Nanobody edits at a charged helical site on a plasmid stabilization system protein

An arginine projected from a helix at the center of the site, with a lysine and glutamates on one side and a hydrophobic patch on the other. The target was a plasmid stabilization system protein from Candidatus Jettenia, possibly a single domain of it, and the binder was a nanobody. All structures and binding outcomes were predicted computationally, and none was measured. Numbering is sequential along each chain rather than by an antibody convention.

Target sequence: MAWTIAFKKDVFKFLDKQDAKVQERIKESLRTLLACLNKGTMPQSEIDIKRLKGKRKGFMRMRIGKIRLLFKIETSLQKVTIYAINGFVAQSRINI

Starting nanobody: EVQLLESGGGLVQPGGSLRLSCAASGRTSSIFDMGWFRQAPGKGREFVATISKTGGNTYYGDSVKGRFTISRDNSKNTAYLQMNSLRAEDTAVYYCAAQGLKGISPYDPNSYDYWGQGTQVTVSS

Backbone model:
Amino acid sequence: MAWTIAFKKDVFKFLDKQDAKVQERIKESLRTLLACLNKGTMPQSEIDIKRLKGKRKGFMRMRIGKIRLLFKIETSLQKVTIYAINGFVAQSRINI
Amino acid sequence: EVQLLESGGGLVQPGGSLRLSCAASGRTSSIFDMGWFRQAPGKGREFVATISKTGGNTYYGDSVKGRFTISRDNSKNTAYLQMNSLRAEDTAVYYCAAQGLKGISPYDPNSYDYWGQGTQVTVSS
């Protein structure tokens, strides 16, 4: 059982420009998600994760302090794809 | 390009200790996590330990927990593996490995972008 995580290209470009502490916090939270998925569980008590509705139905959101990750889980492919990262700039946010 | 160079391997008696070093050179700003894998003859590559870029998170394989300690000194771009209470089953070639930003799993060798040449550790009477 080997779940994988991928980033949309623009999301990775944004992440690459962040400071190392922010990058590490995001990596560590994704590691927790990956560990839970590899066990066949959802990390609801360990990570702030929410299933979205309406226009963003099918997406999930992970909250890491002020950082929000928008992602999808594709169980058949055992793949998590990160679509957006927002909450770093008071004036603006990156959303899908 | 990133180059990793291991040192500190050798022959040691059961119950003894060794300290491995892994010096990174080249484009070291590309390095996030640094860790160790090992491979004994006729066996697959086994996860040993990994430490995050800031040093705030460490991960250990079940067979080495409580005996091995990973650390790093970012001013020297070097990771260390302190191996205590060594046993015959720890005999292997130890490989330093490093992840870039996209690598997530600490346990999966396929998530590591950079590899050293290996250093032999032999635990024998």
């Amino acid at each position: 059982m080997a779940w994988t995580i991928a980033f949309k290209k623009d999301v990775f470009k944004f992440l690459d420009k962040q400071d190392a502490k922010v990058q590490e916090r995001i990596k560590e939270s994704l590691r927790t998600l990956l560990a839970c998925l590899n066990k066949g569980t959802m990390p609801q008590s360990e990570i702030d994760i929410k299933r979205l509705k309406g226009k963003r139905k099918g997406f999930m959101r992970m909250r890491i302090g002020k950082i929000r990750l928008l992602f999808k889980i594709e169980t058949s492919l055992q793949k998590v794809t990160i679509y957006a990262i927002n909450g770093f700039v008071a004036q603006s946010r990156i959303n899908i | 390009e990133v180059q990793l160079l291991e040192s500190g391997g050798g022959l040691v008696q059961p119950g003894g200790s060794l300290r491995l070093s892994c010096a990174a050179s080249g484009r070291t700003s590309s390095i996030f996590d640094m860790g160790w894998f090992r491979q004994a003859p006729g066996k697959g590559r086994e996860f040993v330990a990994t430490i995050s870029k800031t040093g705030g998170n460490t991960y250990y394989g079940d067979s080495v927990k409580g005996r091995f300690t990973i650390s790093r000194d970012n001013s020297k771009n070097t990771a260390y593996l302190q191996m205590n209470s060594l046993r015959a089953e720890d005999t292997a070639v130890y490989y330093c490995a490093a992840q870039g930003l996209k690598g997530i799993s600490p346990y999966d060798p396929n998530s590591y972008d950079y590899w050293g040449q290996g250093t032999q550790v032999t635990v024998s009477s």

In the starting model, binder D33 in CDR1 formed salt bridges with target K27 and the central arginine, R31. CDR2 hydrogen-bonded to target E24 and E28. In CDR3, binder L101 rested against target F12, L15, D16 and Q23, while binder I104 reached between the strand residue I5 and the helical K27, L30, R31 and L34. Each mutant was compared with the parent sequence, meaning the best design up to that point, which remained in place unless bettered. All edits were to the binder.

With D33→R and I104→L, the complex was predicted to form far less readily. The mutant could not be placed reliably on the target, so its contacts were unknown. Arginine put a positive charge where aspartate had paired with target K27 and R31, which made repulsion plausible. Leucine also moved the branch point of a closely surrounded side chain, and the two effects could not be separated.

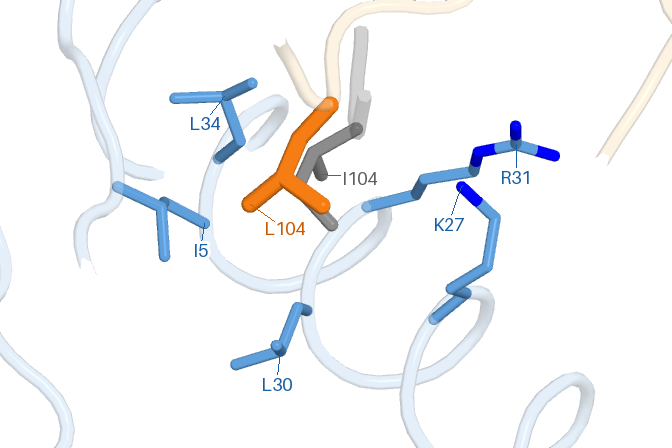
I104→L laid onto the parent's pose near target I5, K27, L30, R31 and L34, with the old side chain in gray, the new one in orange and target residues in blue. These views use one predicted model apiece and draw its polar contacts as dashes; the description keeps to bonds found in a majority of the models.

Relative to the parent sequence, K53→M and I104→D made the nanobody a poorer predicted binder. It adopted a different pose, in which CDR2 residue 53 left target A20 for E24, K27 and E28. D104 made no lasting contact, probably because a carboxylate is costly to bury among the hydrophobic side chains that had surrounded isoleucine.

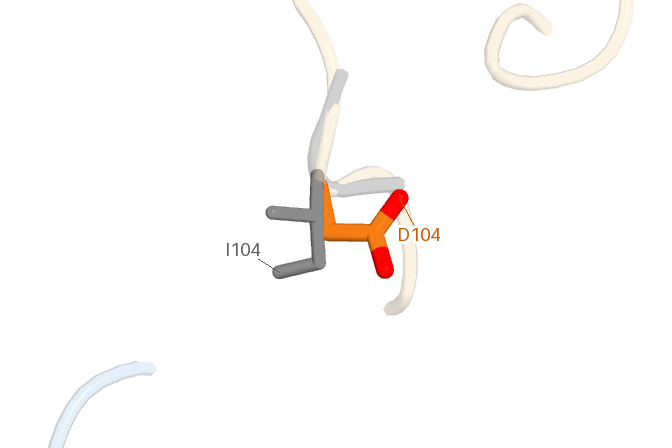
I104→D with the parent laid onto the new pose and no target residue close enough to be drawn.

The edits D33→Y and G103→E gave a large decline in predicted binding, and no dependable pose emerged. Tyrosine removed the charge that had complemented target K27 and R31. Glutamate added a side chain where the CDR3 backbone had come close enough to hydrogen-bond to K27, so crowding may also have contributed.

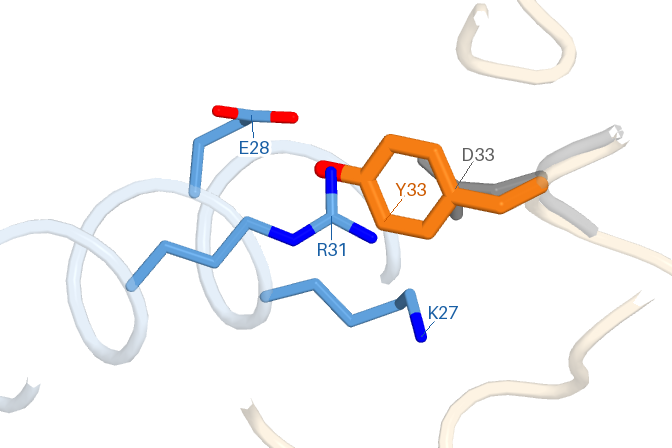
D33→Y laid onto the parent's pose, with target K27, E28 and R31.

For N57→F and K102→R, predicted binding was up. In CDR2, F57 gave up asparagine's hydrogen bond to target E28 and lay against both E24 and E28, presumably covering their aliphatic stems. R102 touched target F12, as lysine had. Binder K53 gained a backbone hydrogen bond to E24, and binder Y59 settled against E28. Neither edit could be credited alone, and both were carried into the new parent sequence.

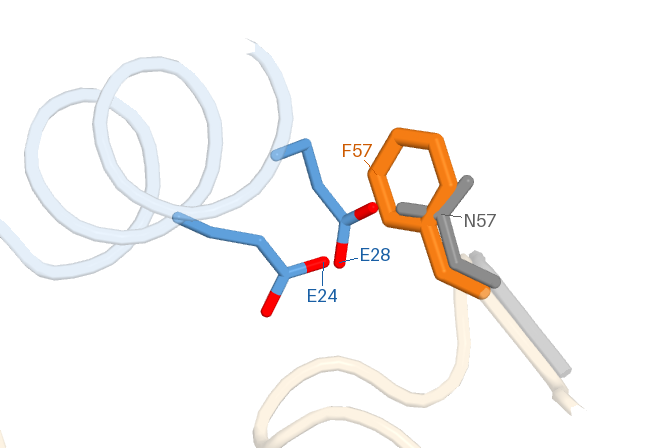
N57→F with target E24 and E28.

When K53→R and Q99→L were introduced, the modelled complex was weaker. R53 only grazed target E24, losing the backbone hydrogen bond. At the base of CDR3, Q99 had hydrogen-bonded to target K27 and R31, whereas leucine, which has no side-chain acceptor, just brushed R31. The loss of these polar links was a likely cause.

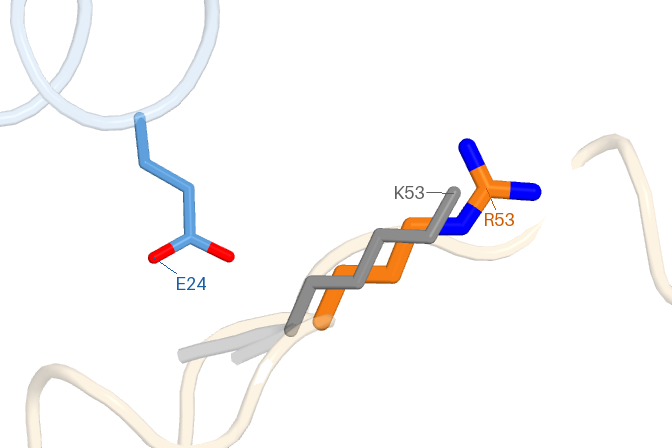
K53→R with target E24.

With Q99→E and P106→W, the complex was expected to form much less readily. E99 traded hydrogen bonds to target K27 and R31 for a salt bridge with K27. W106 kept proline's contact with R31 and added A35, while binder Y107 reached target A2, W3 and N38. However, binder S52 and F57 no longer lay against E24, nor Y59 against E28. The gains along CDR3 appeared to come at the expense of CDR2.

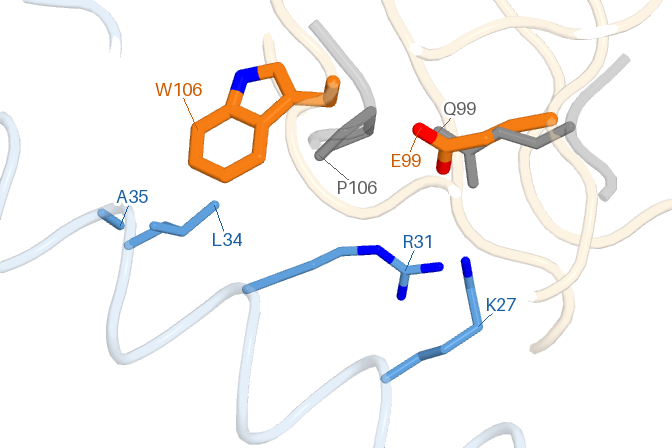
Q99→E and P106→W with target K27, R31, L34 and A35.

K53→G and I104→L made the nanobody a far poorer predicted binder than the parent sequence. Its position on the target was too uncertain to assign contacts. Glycine may have loosened the CDR2 backbone that bonded to target E24, and leucine may have fitted less well against I5, F7 and L30, but both explanations were conjecture.

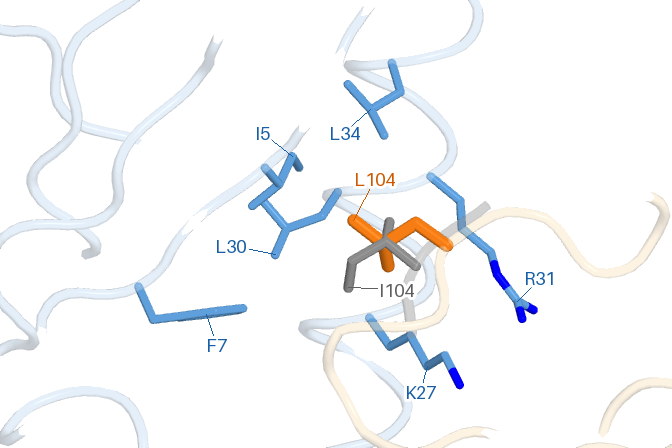
I104→L with target I5, F7, K27, L30, R31 and L34.

The pairing of K53→R with R102→K produced a decline in computed binding. R53 retained the backbone hydrogen bond to target E24, and K102 still touched F12, so the contacts did not explain the result. Both edits conserved charge, suggesting that side-chain shape mattered at one or both positions.

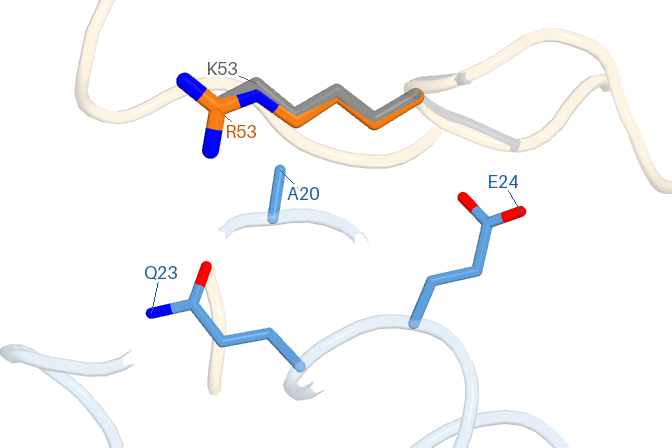
K53→R with target A20, Q23 and E24.

For G56→L and F57→Q, predicted binding was down. Glycine had been at the fringe of target E24, and leucine found no steady partner. Q57 touched E28 but lost the ring's contact with E24. Binder D33 also lost its salt bridge to K27, and K53 its backbone bond to E24, consistent with a shift that spread beyond the edited CDR2 residues.

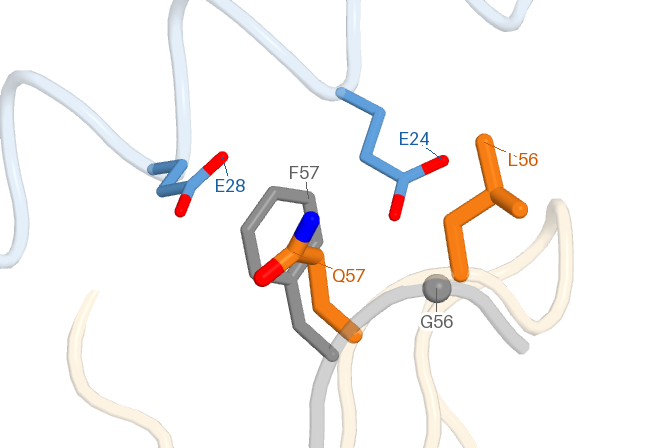
F57→Q and G56→L with target E24 and E28.

When I104→Y and S105→L were introduced, the predicted complex was weaker. Y104 touched target I5, K27, L30 and L34 but lost F7 and R31, including the backbone hydrogen bond to R31. L105 made fuller contact with L34 than serine had. Elsewhere, binder D33 lost its bridge to K27, and S52 and F57 eased away from E24. The added bulk may have kept CDR3 from seating properly.

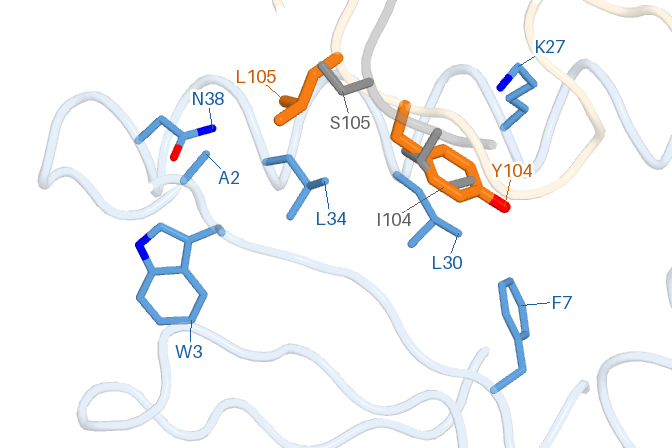
I104→Y and S105→L with target residues including F7, K27, L30 and L34.

With S105→D and P106→I, the complex was predicted to form more readily. D105 rested against target L34, which serine had only skimmed, and I106 took over proline's contact with R31. Binder G103 gained a backbone hydrogen bond to R31, although Q99 lost its bond to K27. Aspartate might have suited the positive surroundings, but it formed no salt bridge and its effect was not isolated. This mutant became the parent sequence.

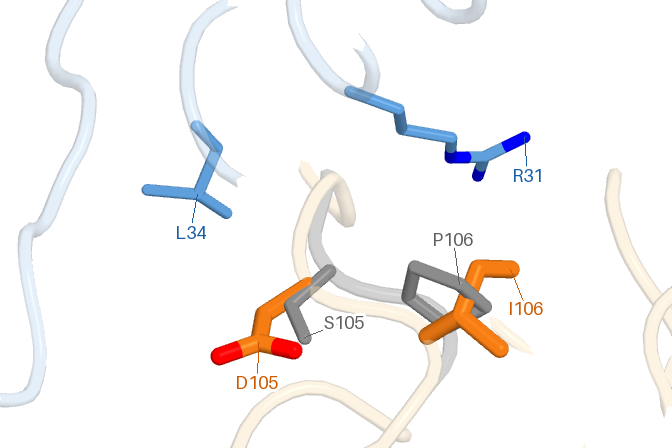
P106→I and S105→D with target R31 and L34.

Relative to that parent, L101→A and D105→E made a much poorer predicted binder. Alanine lost leucine's packing against target F12, L15, D16 and Q23, as well as the backbone bond to K27. E105 left L34 for glancing contacts with W3, T4 and I5. Binder I104 gained F7, but K53 lost its bond to E24 and Y59 its packing against E28. Vacating the hydrophobic surface at F12 and L15 probably contributed.

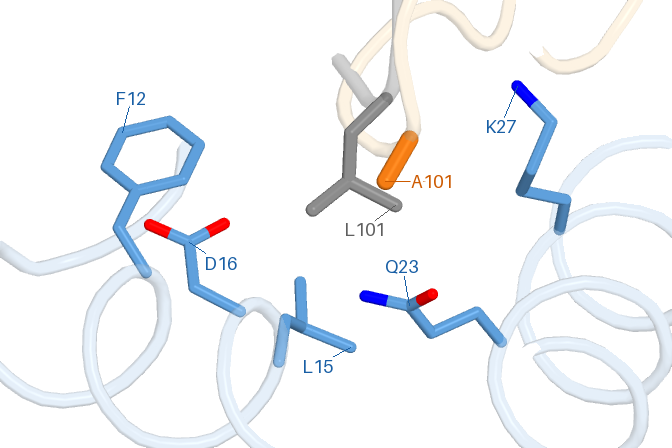
L101→A with target F12, L15, D16, Q23 and K27.

The edits F57→R and I104→L led to a large decline in modelled binding. R57 formed a salt bridge with target E28 but left E24, while L104 kept isoleucine's contacts and added L34. Binder K53 lost its bond to E24, Y59 its packing against E28, and D105 its contact with L34. Favorable-looking local contacts thus coincided with losses nearby. I104→L had again accompanied a steep fall, though never as the sole edit.

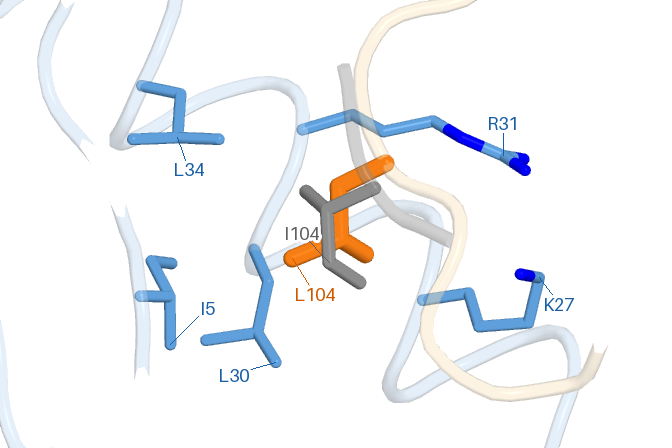
I104→L with target I5, K27, L30, R31 and L34.

For F57→R and R102→W, computed binding was sharply down. R57 touched target E28, this time without a salt bridge. W102 spread from F12 onto F7 and L15, while binder L101 lost F12, as though the indole had displaced it. Binder F32 also lost K27, and K53 its bond to E24. The two results with R57 suggested that positive charge was no substitute for the ring, although the partner edits could also have been responsible.

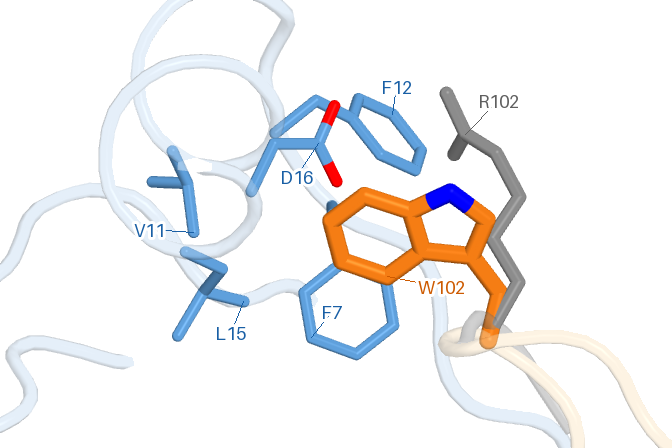
R102→W with target F7, V11, F12, L15 and D16.

When S52→V and G100→A were introduced, the complex was predicted to be weaker. Valine stayed against target E24 but lacked the hydroxyl that had hydrogen-bonded to it. Residue 100 lost its backbone bond to K27, perhaps because the added methyl group hindered close approach. Binder D33 lost its bridge to K27 and now lay near the like charge of E24 rather than E28, and K53 lost its bond to E24.

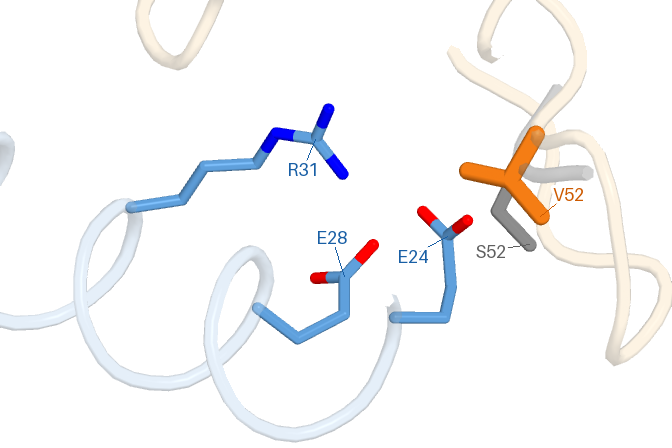
S52→V with target E24, E28 and R31.

With G56→K and F57→N, the complex was expected to form about as readily as before. K56 remained at the edge of target E24, without a salt bridge. N57 recovered the original hydrogen bond to E28 but gave up the contact with E24, and binder Y59 no longer lay against E28. Hydrogen bonding may have offset the lost packing, indicating that the ring was not indispensable in this context. Neither edit was retained.

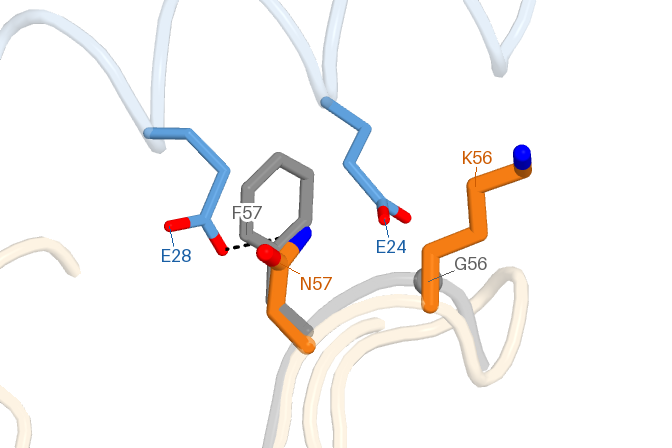
F57→N and G56→K with target E24 and E28.

S52→N and D105→F made the nanobody a far poorer predicted binder than the parent sequence. N52 preserved serine's hydrogen bond and packing at target E24. F105 kept L34 and extended to W3, T4 and I5, while binder F57 lost E24. The contacts did not account for so large a fall, though a bulky CDR3 residue had once more coincided with looser CDR2 packing.

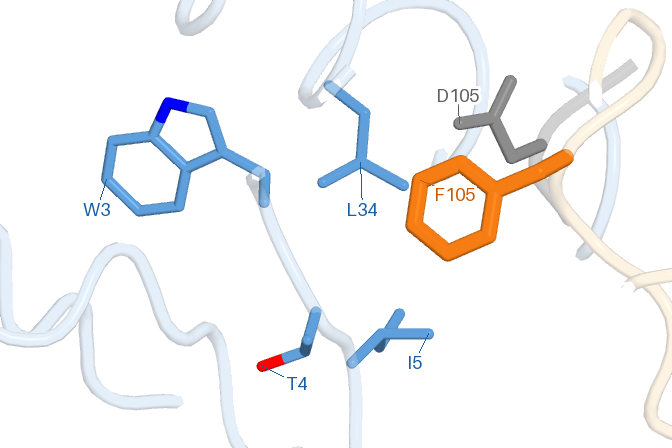
D105→F with target W3, T4, I5 and L34.

The edits S29→I and I106→P gave an improvement in predicted binding. Residue 29, in CDR1, had no lasting target contact before or after, and the restored proline lay against target R31 as isoleucine had. Binder K53 gained a hydrogen bond to Q23, Q99 regained its bond to K27, and Y59 packed against R31. Binder F32 lost Q23 and K27, and L101 its backbone bond to K27. Any benefit was probably indirect, through loop conformation. Both edits entered the parent sequence.

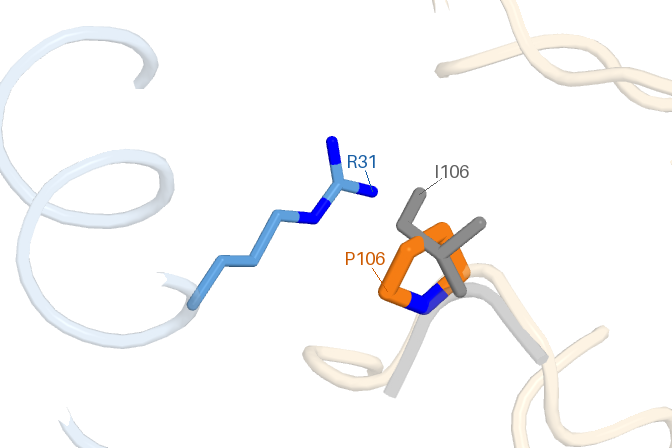
I106→P with target R31.

For Y59→W and L101→Q, predicted binding was steeply down. In CDR2, W59 reproduced tyrosine's hydrogen bond to target E28 and its packing against E28 and R31. Q101 retained only L15, losing F12, D16 and Q23. Together with the alanine result, this pointed to a need for hydrophobic bulk at position 101, although neither substitution was tested alone.

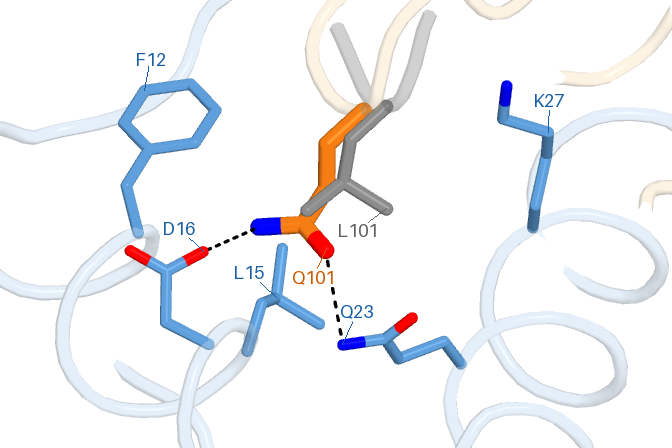
L101→Q with target F12, L15, D16, Q23 and K27.

The best design overall carried S29→I, N57→F, K102→R and S105→D. It was predicted to bind far better than the starting nanobody, and its interface was modelled with confidence.

Final nanobody: EVQLLESGGGLVQPGGSLRLSCAASGRTISIFDMGWFRQAPGKGREFVATISKTGGFTYYGDSVKGRFTISRDNSKNTAYLQMNSLRAEDTAVYYCAAQGLRGIDPYDPNSYDYWGQGTQVTVSS

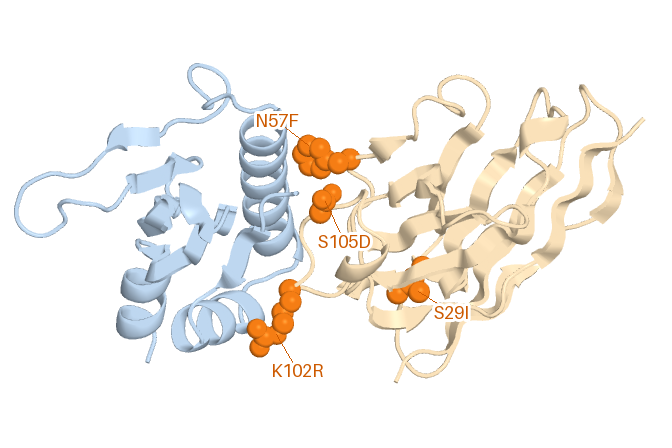
The final complex, with the target in pale blue, the binder in pale orange and side chains that differ from the start as orange spheres.

The predictions favored a binder that met the target's charged center with polar groups and its hydrophobic patch with aliphatic side chains, though paired edits left each individual preference an inference. Target K27 and R31 were best served by an acid at binder position 33, a neutral amide at 99, and glycines at 100 and 103 that let the backbone approach. Leucine at 101 covered target F12 and L15, and isoleucine at 104 fitted among I5, F7 and L30. Around these, the favored designs had arginine at 102 against F12, aspartate at 105 against L34, and proline or isoleucine at 106 against R31.

At target E24 and E28, the models favored hydroxyl groups at binder positions 52, 54 and 59, lysine at 53, and phenylalanine or possibly asparagine at 57. They disfavored mutants that removed the acid at 33, shortened or polarized 101, replaced I104 even with leucine, or put arginine at 53 or 57. Large aromatics at 102 and from 104 to 106 were also best avoided, since the extra CDR3 surface repeatedly came with lost CDR2 contacts at E24 and weaker predicted binding.